The surface this binder covers is formed by helices and a neighboring patch of strands, with nonpolar and aromatic side chains lying among charged ones. It belongs to a bacterial nucleotidyltransferase domain-containing protein.

Target sequence: MKLKTFHLSNNRKDDVTKSISFVLQARPEIAFAYVFGSFTDDLPIHDVDVGVYLSDARKSPALLYALDLSDNLSRQVHIPVEVTVLNGAPSSFLYHVIKGRLLFIRDEEVYTQVVEDTVRRYLDIRPILRRSTKEAFAS

Starting minibinder, 65 residues: MSKKEKEKKVKEQMERIEEIIELFADLLKSAPENSDKDREIRLLKKVGIRLVARALEELKEIKKQ

Every structure and outcome here is a computed prediction, and none has been tested by experiment.

The binder's first helix lies across target Y95, V119 and L123, and its second runs along target E108 to E116. Target residues are always labelled as such; all others are the binder's. Each variant is made from and compared with the parent, the best design so far.

Are I20→Y, N34→K, E40→R and R42→K tolerated without loss of affinity?

Prediction: No, modelled affinity is lost. In the second helix, R40 trades a hydrogen bond to target Y34 for one to the backbone of target I98, and K42 drops the salt bridge to target E108. Y20 adds contact with target V119, while K34 in the loop pairs with the binder's own D14. The lost polar contacts may matter, but no swap is isolated.

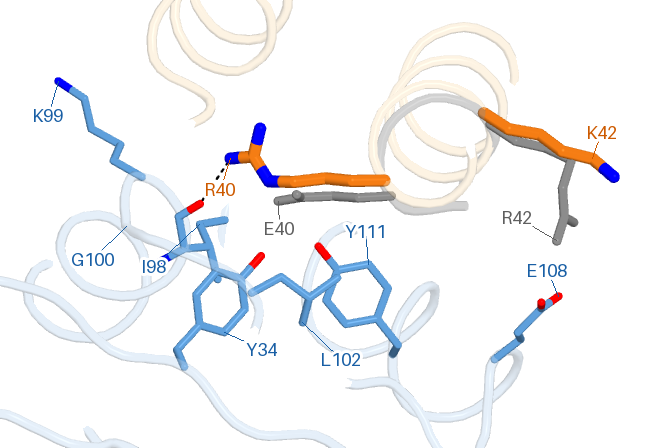
E40→R and R42→K near target Y34, I98, L102 and E108, with old side chains gray, new ones orange and target residues blue. Throughout, dashed lines are the polar contacts of just the one model drawn; the text follows the consensus of the predictions, so the two can differ.

Would L43→F with L51→Y give a better binder than the parent?

Prediction: No, a far worse one is expected. These second-helix leucines rest against target E108 and Y111, and target E116 and V119, respectively. With aromatic rings there, the binder has no reliable placement, perhaps because one or both lack room.

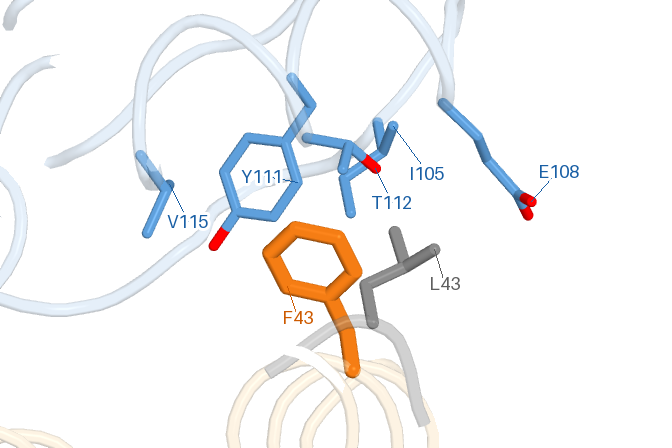
L43→F beside target E108, Y111 and T112.

Is binding gained or reduced with L23→I?

Prediction: Gained in the model, and this variant becomes the parent. In the first helix, I23 keeps leucine's contacts with target Y95, V119 and L123 but leaves target Y122. D26 and L27 also lose contacts, so the contacts do not explain the gain. Isoleucine, which branches nearer the backbone, may simply fit this nonpolar patch better.

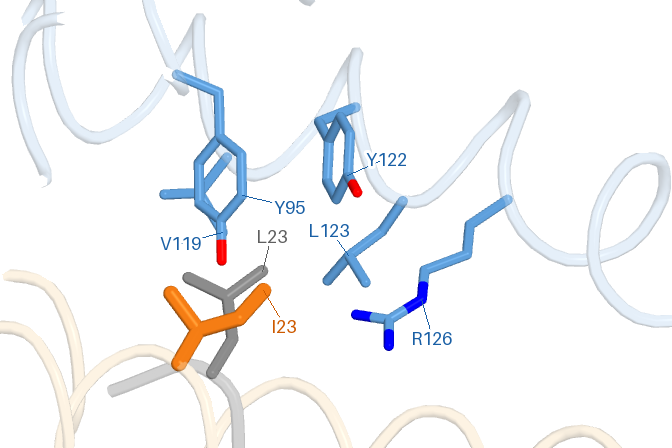
L23→I among target Y95, V119, Y122 and L123.

Can the binder take I23→T, F24→A, R39→Y and L44→A without losing affinity?

Prediction: No, computed affinity falls sharply, and the binding position becomes uncertain. In the parent, I23, F24 and L44 cover target Y95, Y111, V115, V119 and L123, while R39 pairs with target E108. Removing so much nonpolar surface along with a charge plausibly leaves too little to hold the helices against the target.

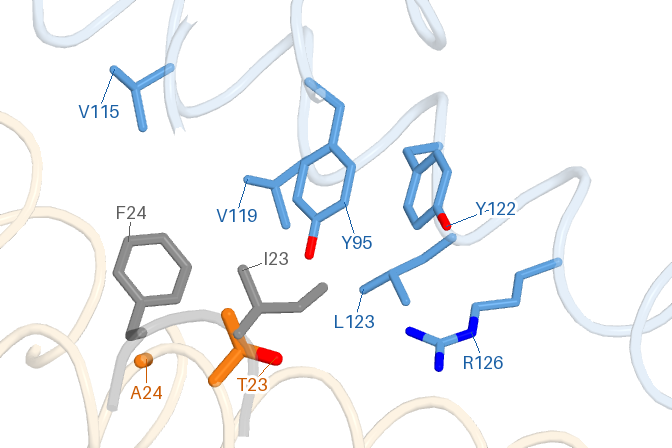
I23→T and F24→A, laid onto the parent's pose, near target Y95, V115 and V119.

Would ordering L27→F with K37→P give a better binder?

Prediction: Yes, a better one is expected, and both swaps carry forward. F27 retains leucine's contacts with target I98 and K99, and its larger ring also reaches target V119. Position 37, early in the second helix, has no lasting target contact before or after, though nearby S35 gains a hydrogen bond to the backbone of target L103. Either swap could be responsible.

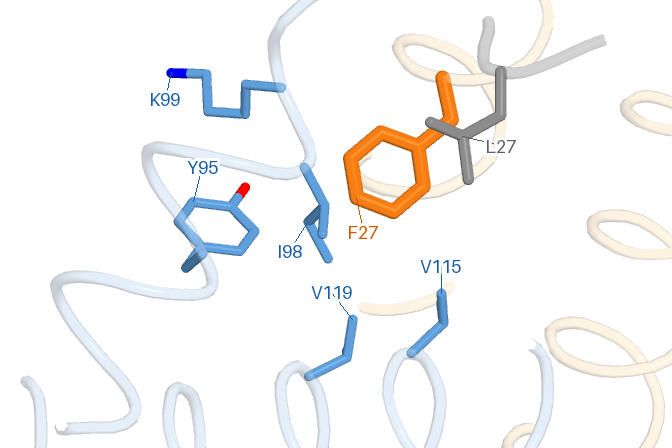
L27→F near target I98, K99 and V119.

Do F24→Y and E40→A strengthen or weaken binding?

Prediction: They greatly weaken modelled binding. F24 lies on target V115 and V119, whereas Y24 holds no stable contact, possibly because its hydroxyl is poorly suited to a pair of valines. A40 only grazes target L102, which glutamate leaned against, so it may share the cost.

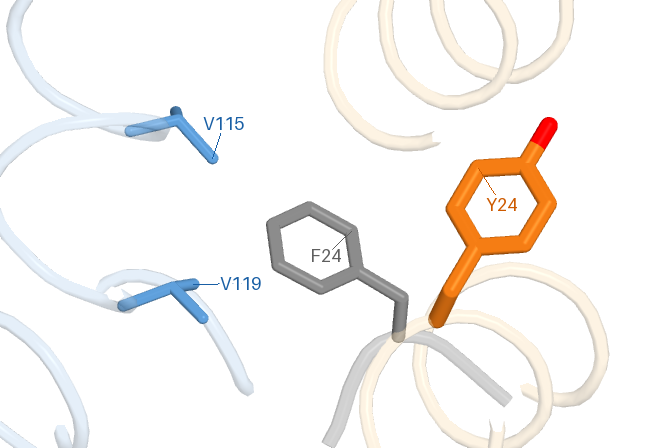
F24→Y beside target V115 and V119.

Are E33→F and L43→Y tolerated with affinity intact?

Prediction: No, much predicted affinity is lost, and no dependable complex emerges. In the parent, the backbone of E33 hydrogen-bonds to target R101, and L43 nestles among target E108, Y111 and T112. Tyrosine may crowd that site, though the swap at 33 cannot be excluded.

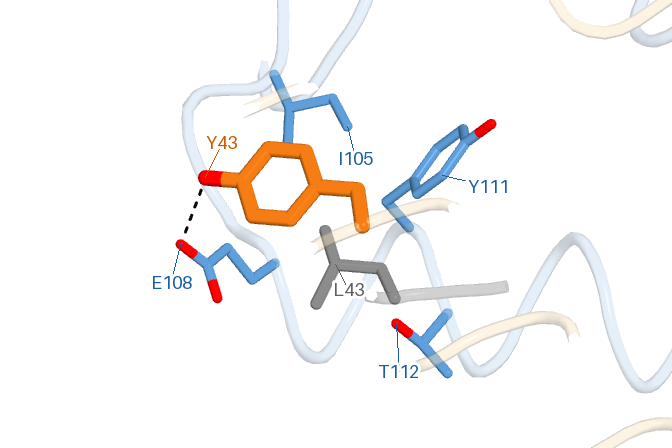
L43→Y among target I105, E108, Y111 and T112.

Would E15→K, L44→I, V47→I and R54→M make a better binder?

Prediction: No, it is modelled as far worse, with no settled position. E15 and L44 only brush the target in the parent, but V47 sits against target T112, V115 and E116, and R54 pairs with that same glutamate. Extra bulk at 47 is one possible cause among several.

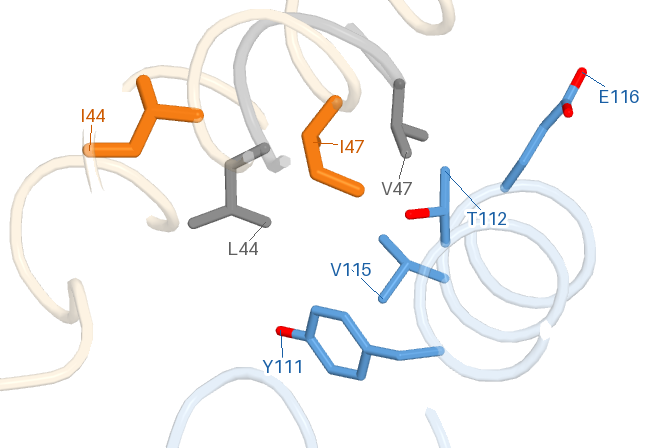
V47→I and L44→I near target Y111, T112, V115 and E116.

Is binding gained or reduced with F24→Y and L43→Y?

Prediction: Greatly reduced in the model, which cannot place the binder with confidence. Both swaps bring hydroxyls to packed positions, facing target V115 and V119 at 24 and target Y111 at 43. The result echoes the earlier variants carrying these tyrosines without separating their effects.

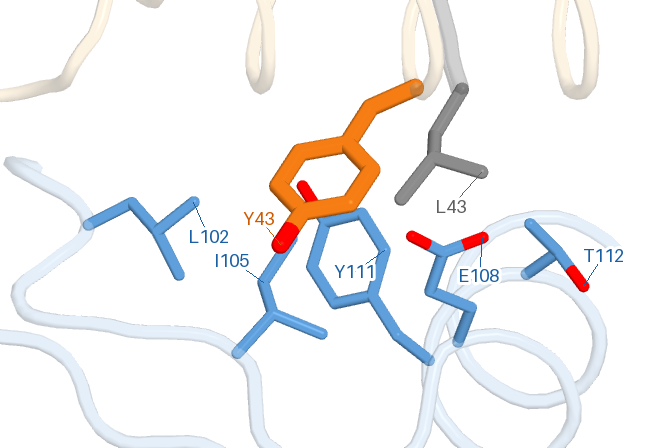
L43→Y, laid onto the parent's pose, near target E108, Y111 and T112.

Does affinity survive E18→Y, F27→D, N34→E and V47→N?

Prediction: No, computed affinity drops steeply, leaving the pose in doubt. Positions 18 and 34 have little contact in the parent, so the likelier causes are a charge replacing the ring on target I98 and V119, and a polar amide replacing valine on target V115.

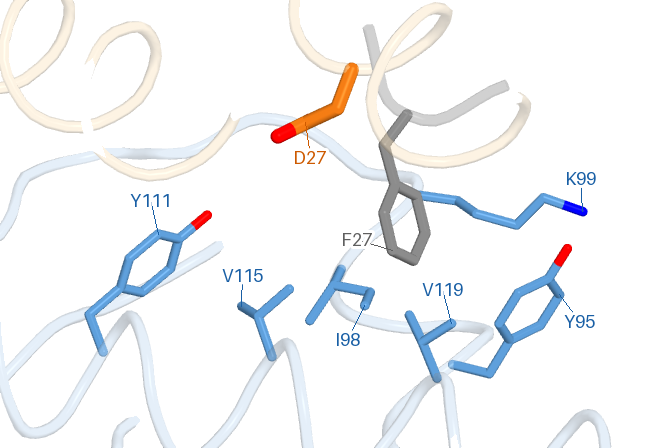
F27→D near target Y95, I98, K99 and V119.

Would ordering E22→L, R39→H, R42→Q and L43→F improve on the parent?

Prediction: No, a far worse binder is expected, with no clear docking position. E22 has no regular target partner, but both arginines form salt bridges to target E108 that histidine and glutamine are unlikely to replace. Position 43 also receives a ring again.

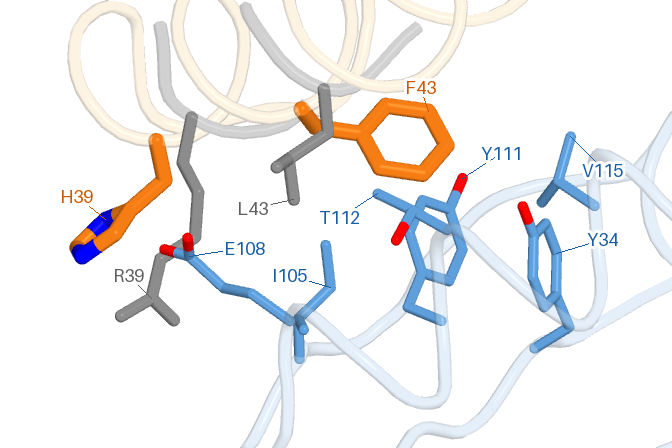
L43→F and R39→H, laid onto the parent's pose, near target I105, E108 and Y111.

Does binding rise or fall with E19→D?

Prediction: Neither; modelled binding is about the same, and the parent stays. The shorter acid in the first helix keeps contact with target L123 and the salt bridge to target R126, and adds a bridge to target R130. Competition from water may limit the value of that extra pair.

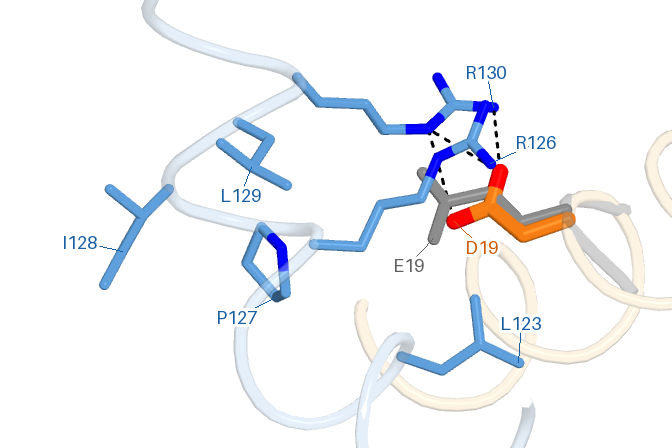
E19→D beside target L123, R126 and R130.

Are E19→D, E40→Q, R50→K and R54→E tolerated without loss of affinity?

Prediction: Yes, predicted affinity even improves, making this the parent. D19 pairs with target R126 and R130, Q40 adds hydrogen bonds to target Y34 and Y111, and K50 preserves the bridge to target E116. E54 turns a like-charge encounter with target R120 into a salt bridge, although it now faces a like charge in target E116. Since E19→D alone changes little, the other swaps probably contribute.

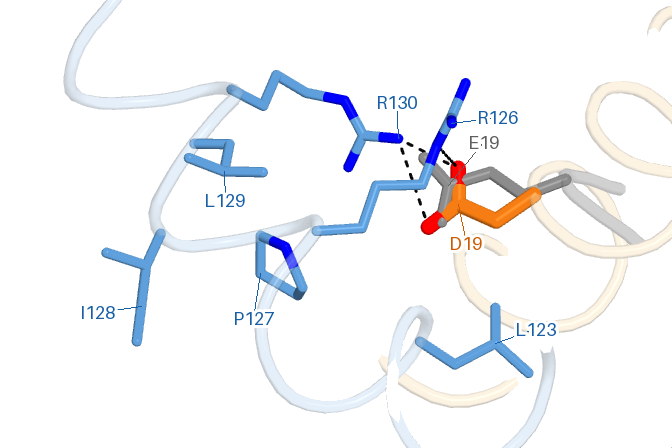
E19→D with target L123 and R126 through R130.

Would N34→S with Q40→E give a better binder?

Prediction: No, a roughly equivalent one is expected, so neither swap is kept. E40 holds the hydrogen bond to target Y34 but loses that to target Y111. In the loop, S34 settles against target L102, and S35 bonds to its backbone. These changes may offset each other, or each may matter little.

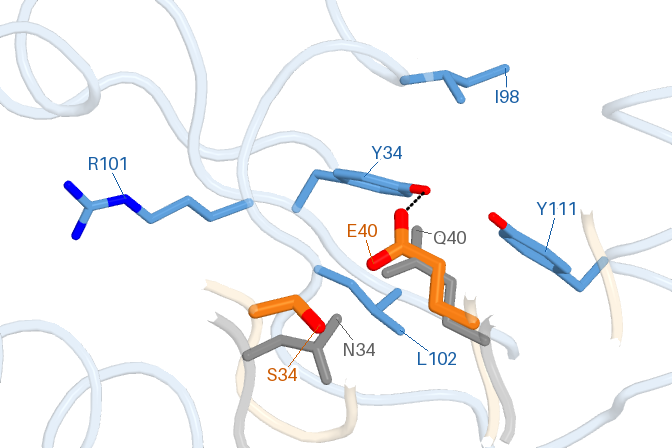
Q40→E and N34→S near target Y34, L102 and Y111.

Is binding gained or reduced with E33→Q?

Prediction: Neither; computed binding hardly moves, and the parent stands. At the end of the first helix, glutamine still lies against target R101, with a hydrogen bond replacing the salt bridge. A charge seems unnecessary here.

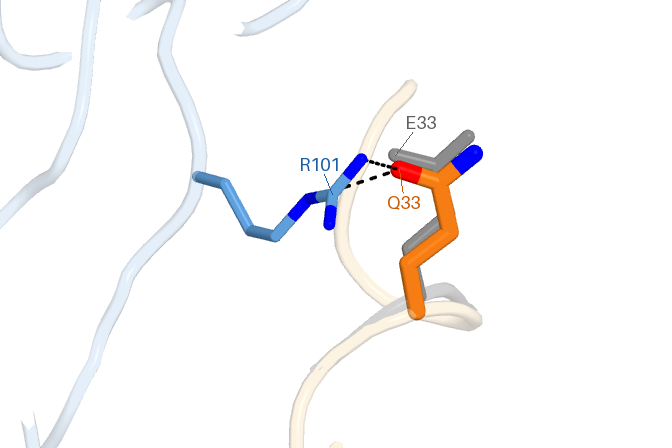
E33→Q beside target R101.

Can F27→L and R39→K be made without losing affinity?

Prediction: Yes, modelled affinity is essentially unchanged, and the parent is retained. L27 keeps target Y95, I98 and K99 but no longer reaches target V115 or V119. K39 keeps the hydrogen bond to the backbone of target I105 while losing the bridge to target E108. The ring at 27 therefore looks dispensable in this setting.

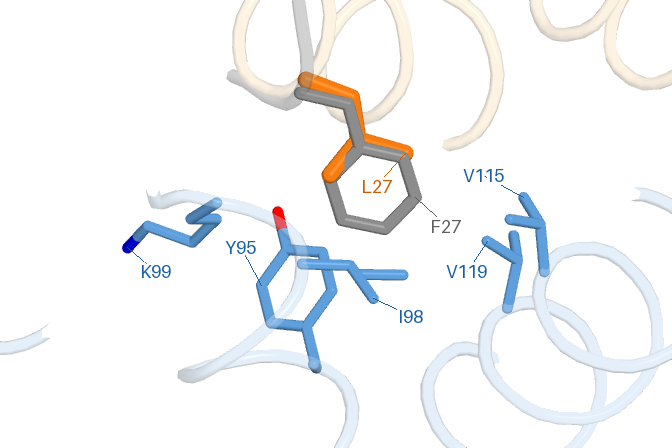
F27→L among target Y95, I98, K99, V115 and V119.

Would ordering R39→F with L43→V yield a better binder?

Prediction: No, a far worse one is expected. F39 still touches target I105 and E108 but cannot supply arginine's hydrogen bond or salt bridge. V43 keeps leucine's neighbors, though it is smaller and less favorable in a helix. Either change could explain the loss.

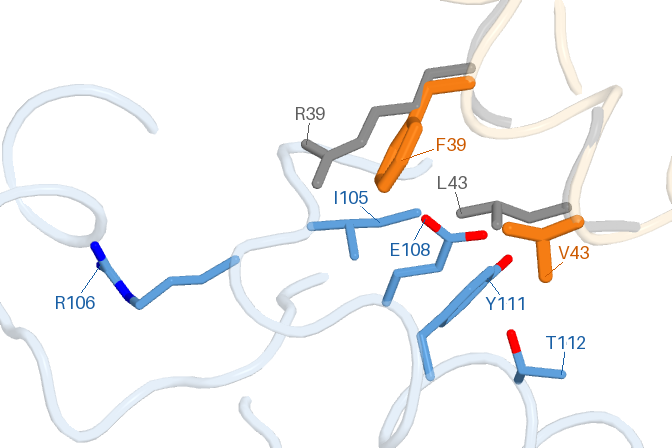
L43→V and R39→F near target I105, E108, Y111 and T112.

Does R42→E strengthen or weaken binding?

Prediction: It weakens computed binding. The salt bridge to target E108 disappears, and neighboring R39 loses its hold on target I105. An acid near the target's glutamate probably unsettles this end of the second helix.

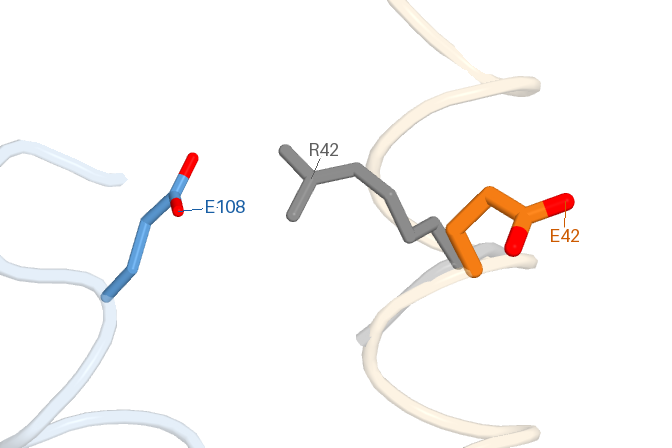
R42→E beside target E108.

Is D19→Y tolerated without loss of affinity?

Prediction: Yes, predicted affinity stays about level, and the swap is not carried forward. Tyrosine gives up the salt bridges to target R126 and R130 and instead lies against target L123 and R130. E22 also loses its bridge to target R126. Packing may compensate for charge pairing here.

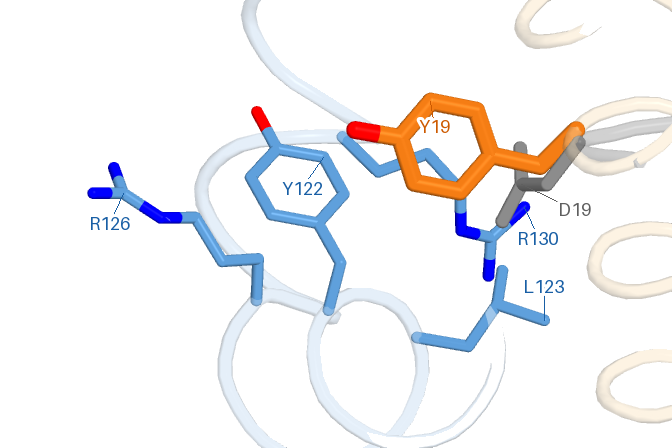
D19→Y near target L123, R126 and R130.

The best design overall carries E19→D, L23→I, L27→F, K37→P, E40→Q, R50→K and R54→E. It is predicted to bind far better than the start, with a confidently modelled interface.

Final sequence: MSKKEKEKKVKEQMERIEDIIEIFADFLKSAPENSDPDRQIRLLKKVGIKLVAEALEELKEIKKQ

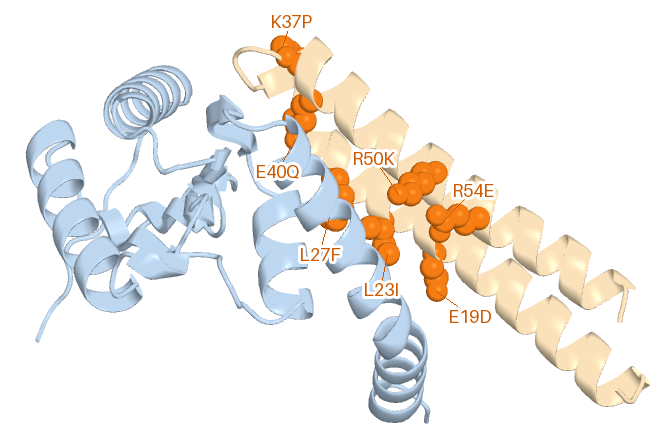
The final complex, with the target pale blue, the binder pale orange and side chains that differ from the start as orange spheres.

Against this target, the predictions favor a nonpolar first-helix face over target Y95, I98, V115, V119 and L123: isoleucine at 23, phenylalanine at 24, and phenylalanine or leucine at 27. On the second helix they favor keeping the aliphatic L43, L44, V47 and L51 along target Y111 to V119.

Around that core, they favor arginine at 42 for target E108, arginine or lysine at 39 for the backbone of target I105, and glutamine or glutamate at 40 for target Y34. K50 and E54 complement target E116 and R120, though neither is tested alone. Positions 19 and 33 are more forgiving.

The predictions argue against an acid at 42. On the less direct evidence of combined swaps, they also argue against rings at 39 or 43, tyrosine at 24, and small or polar replacements in the nonpolar core.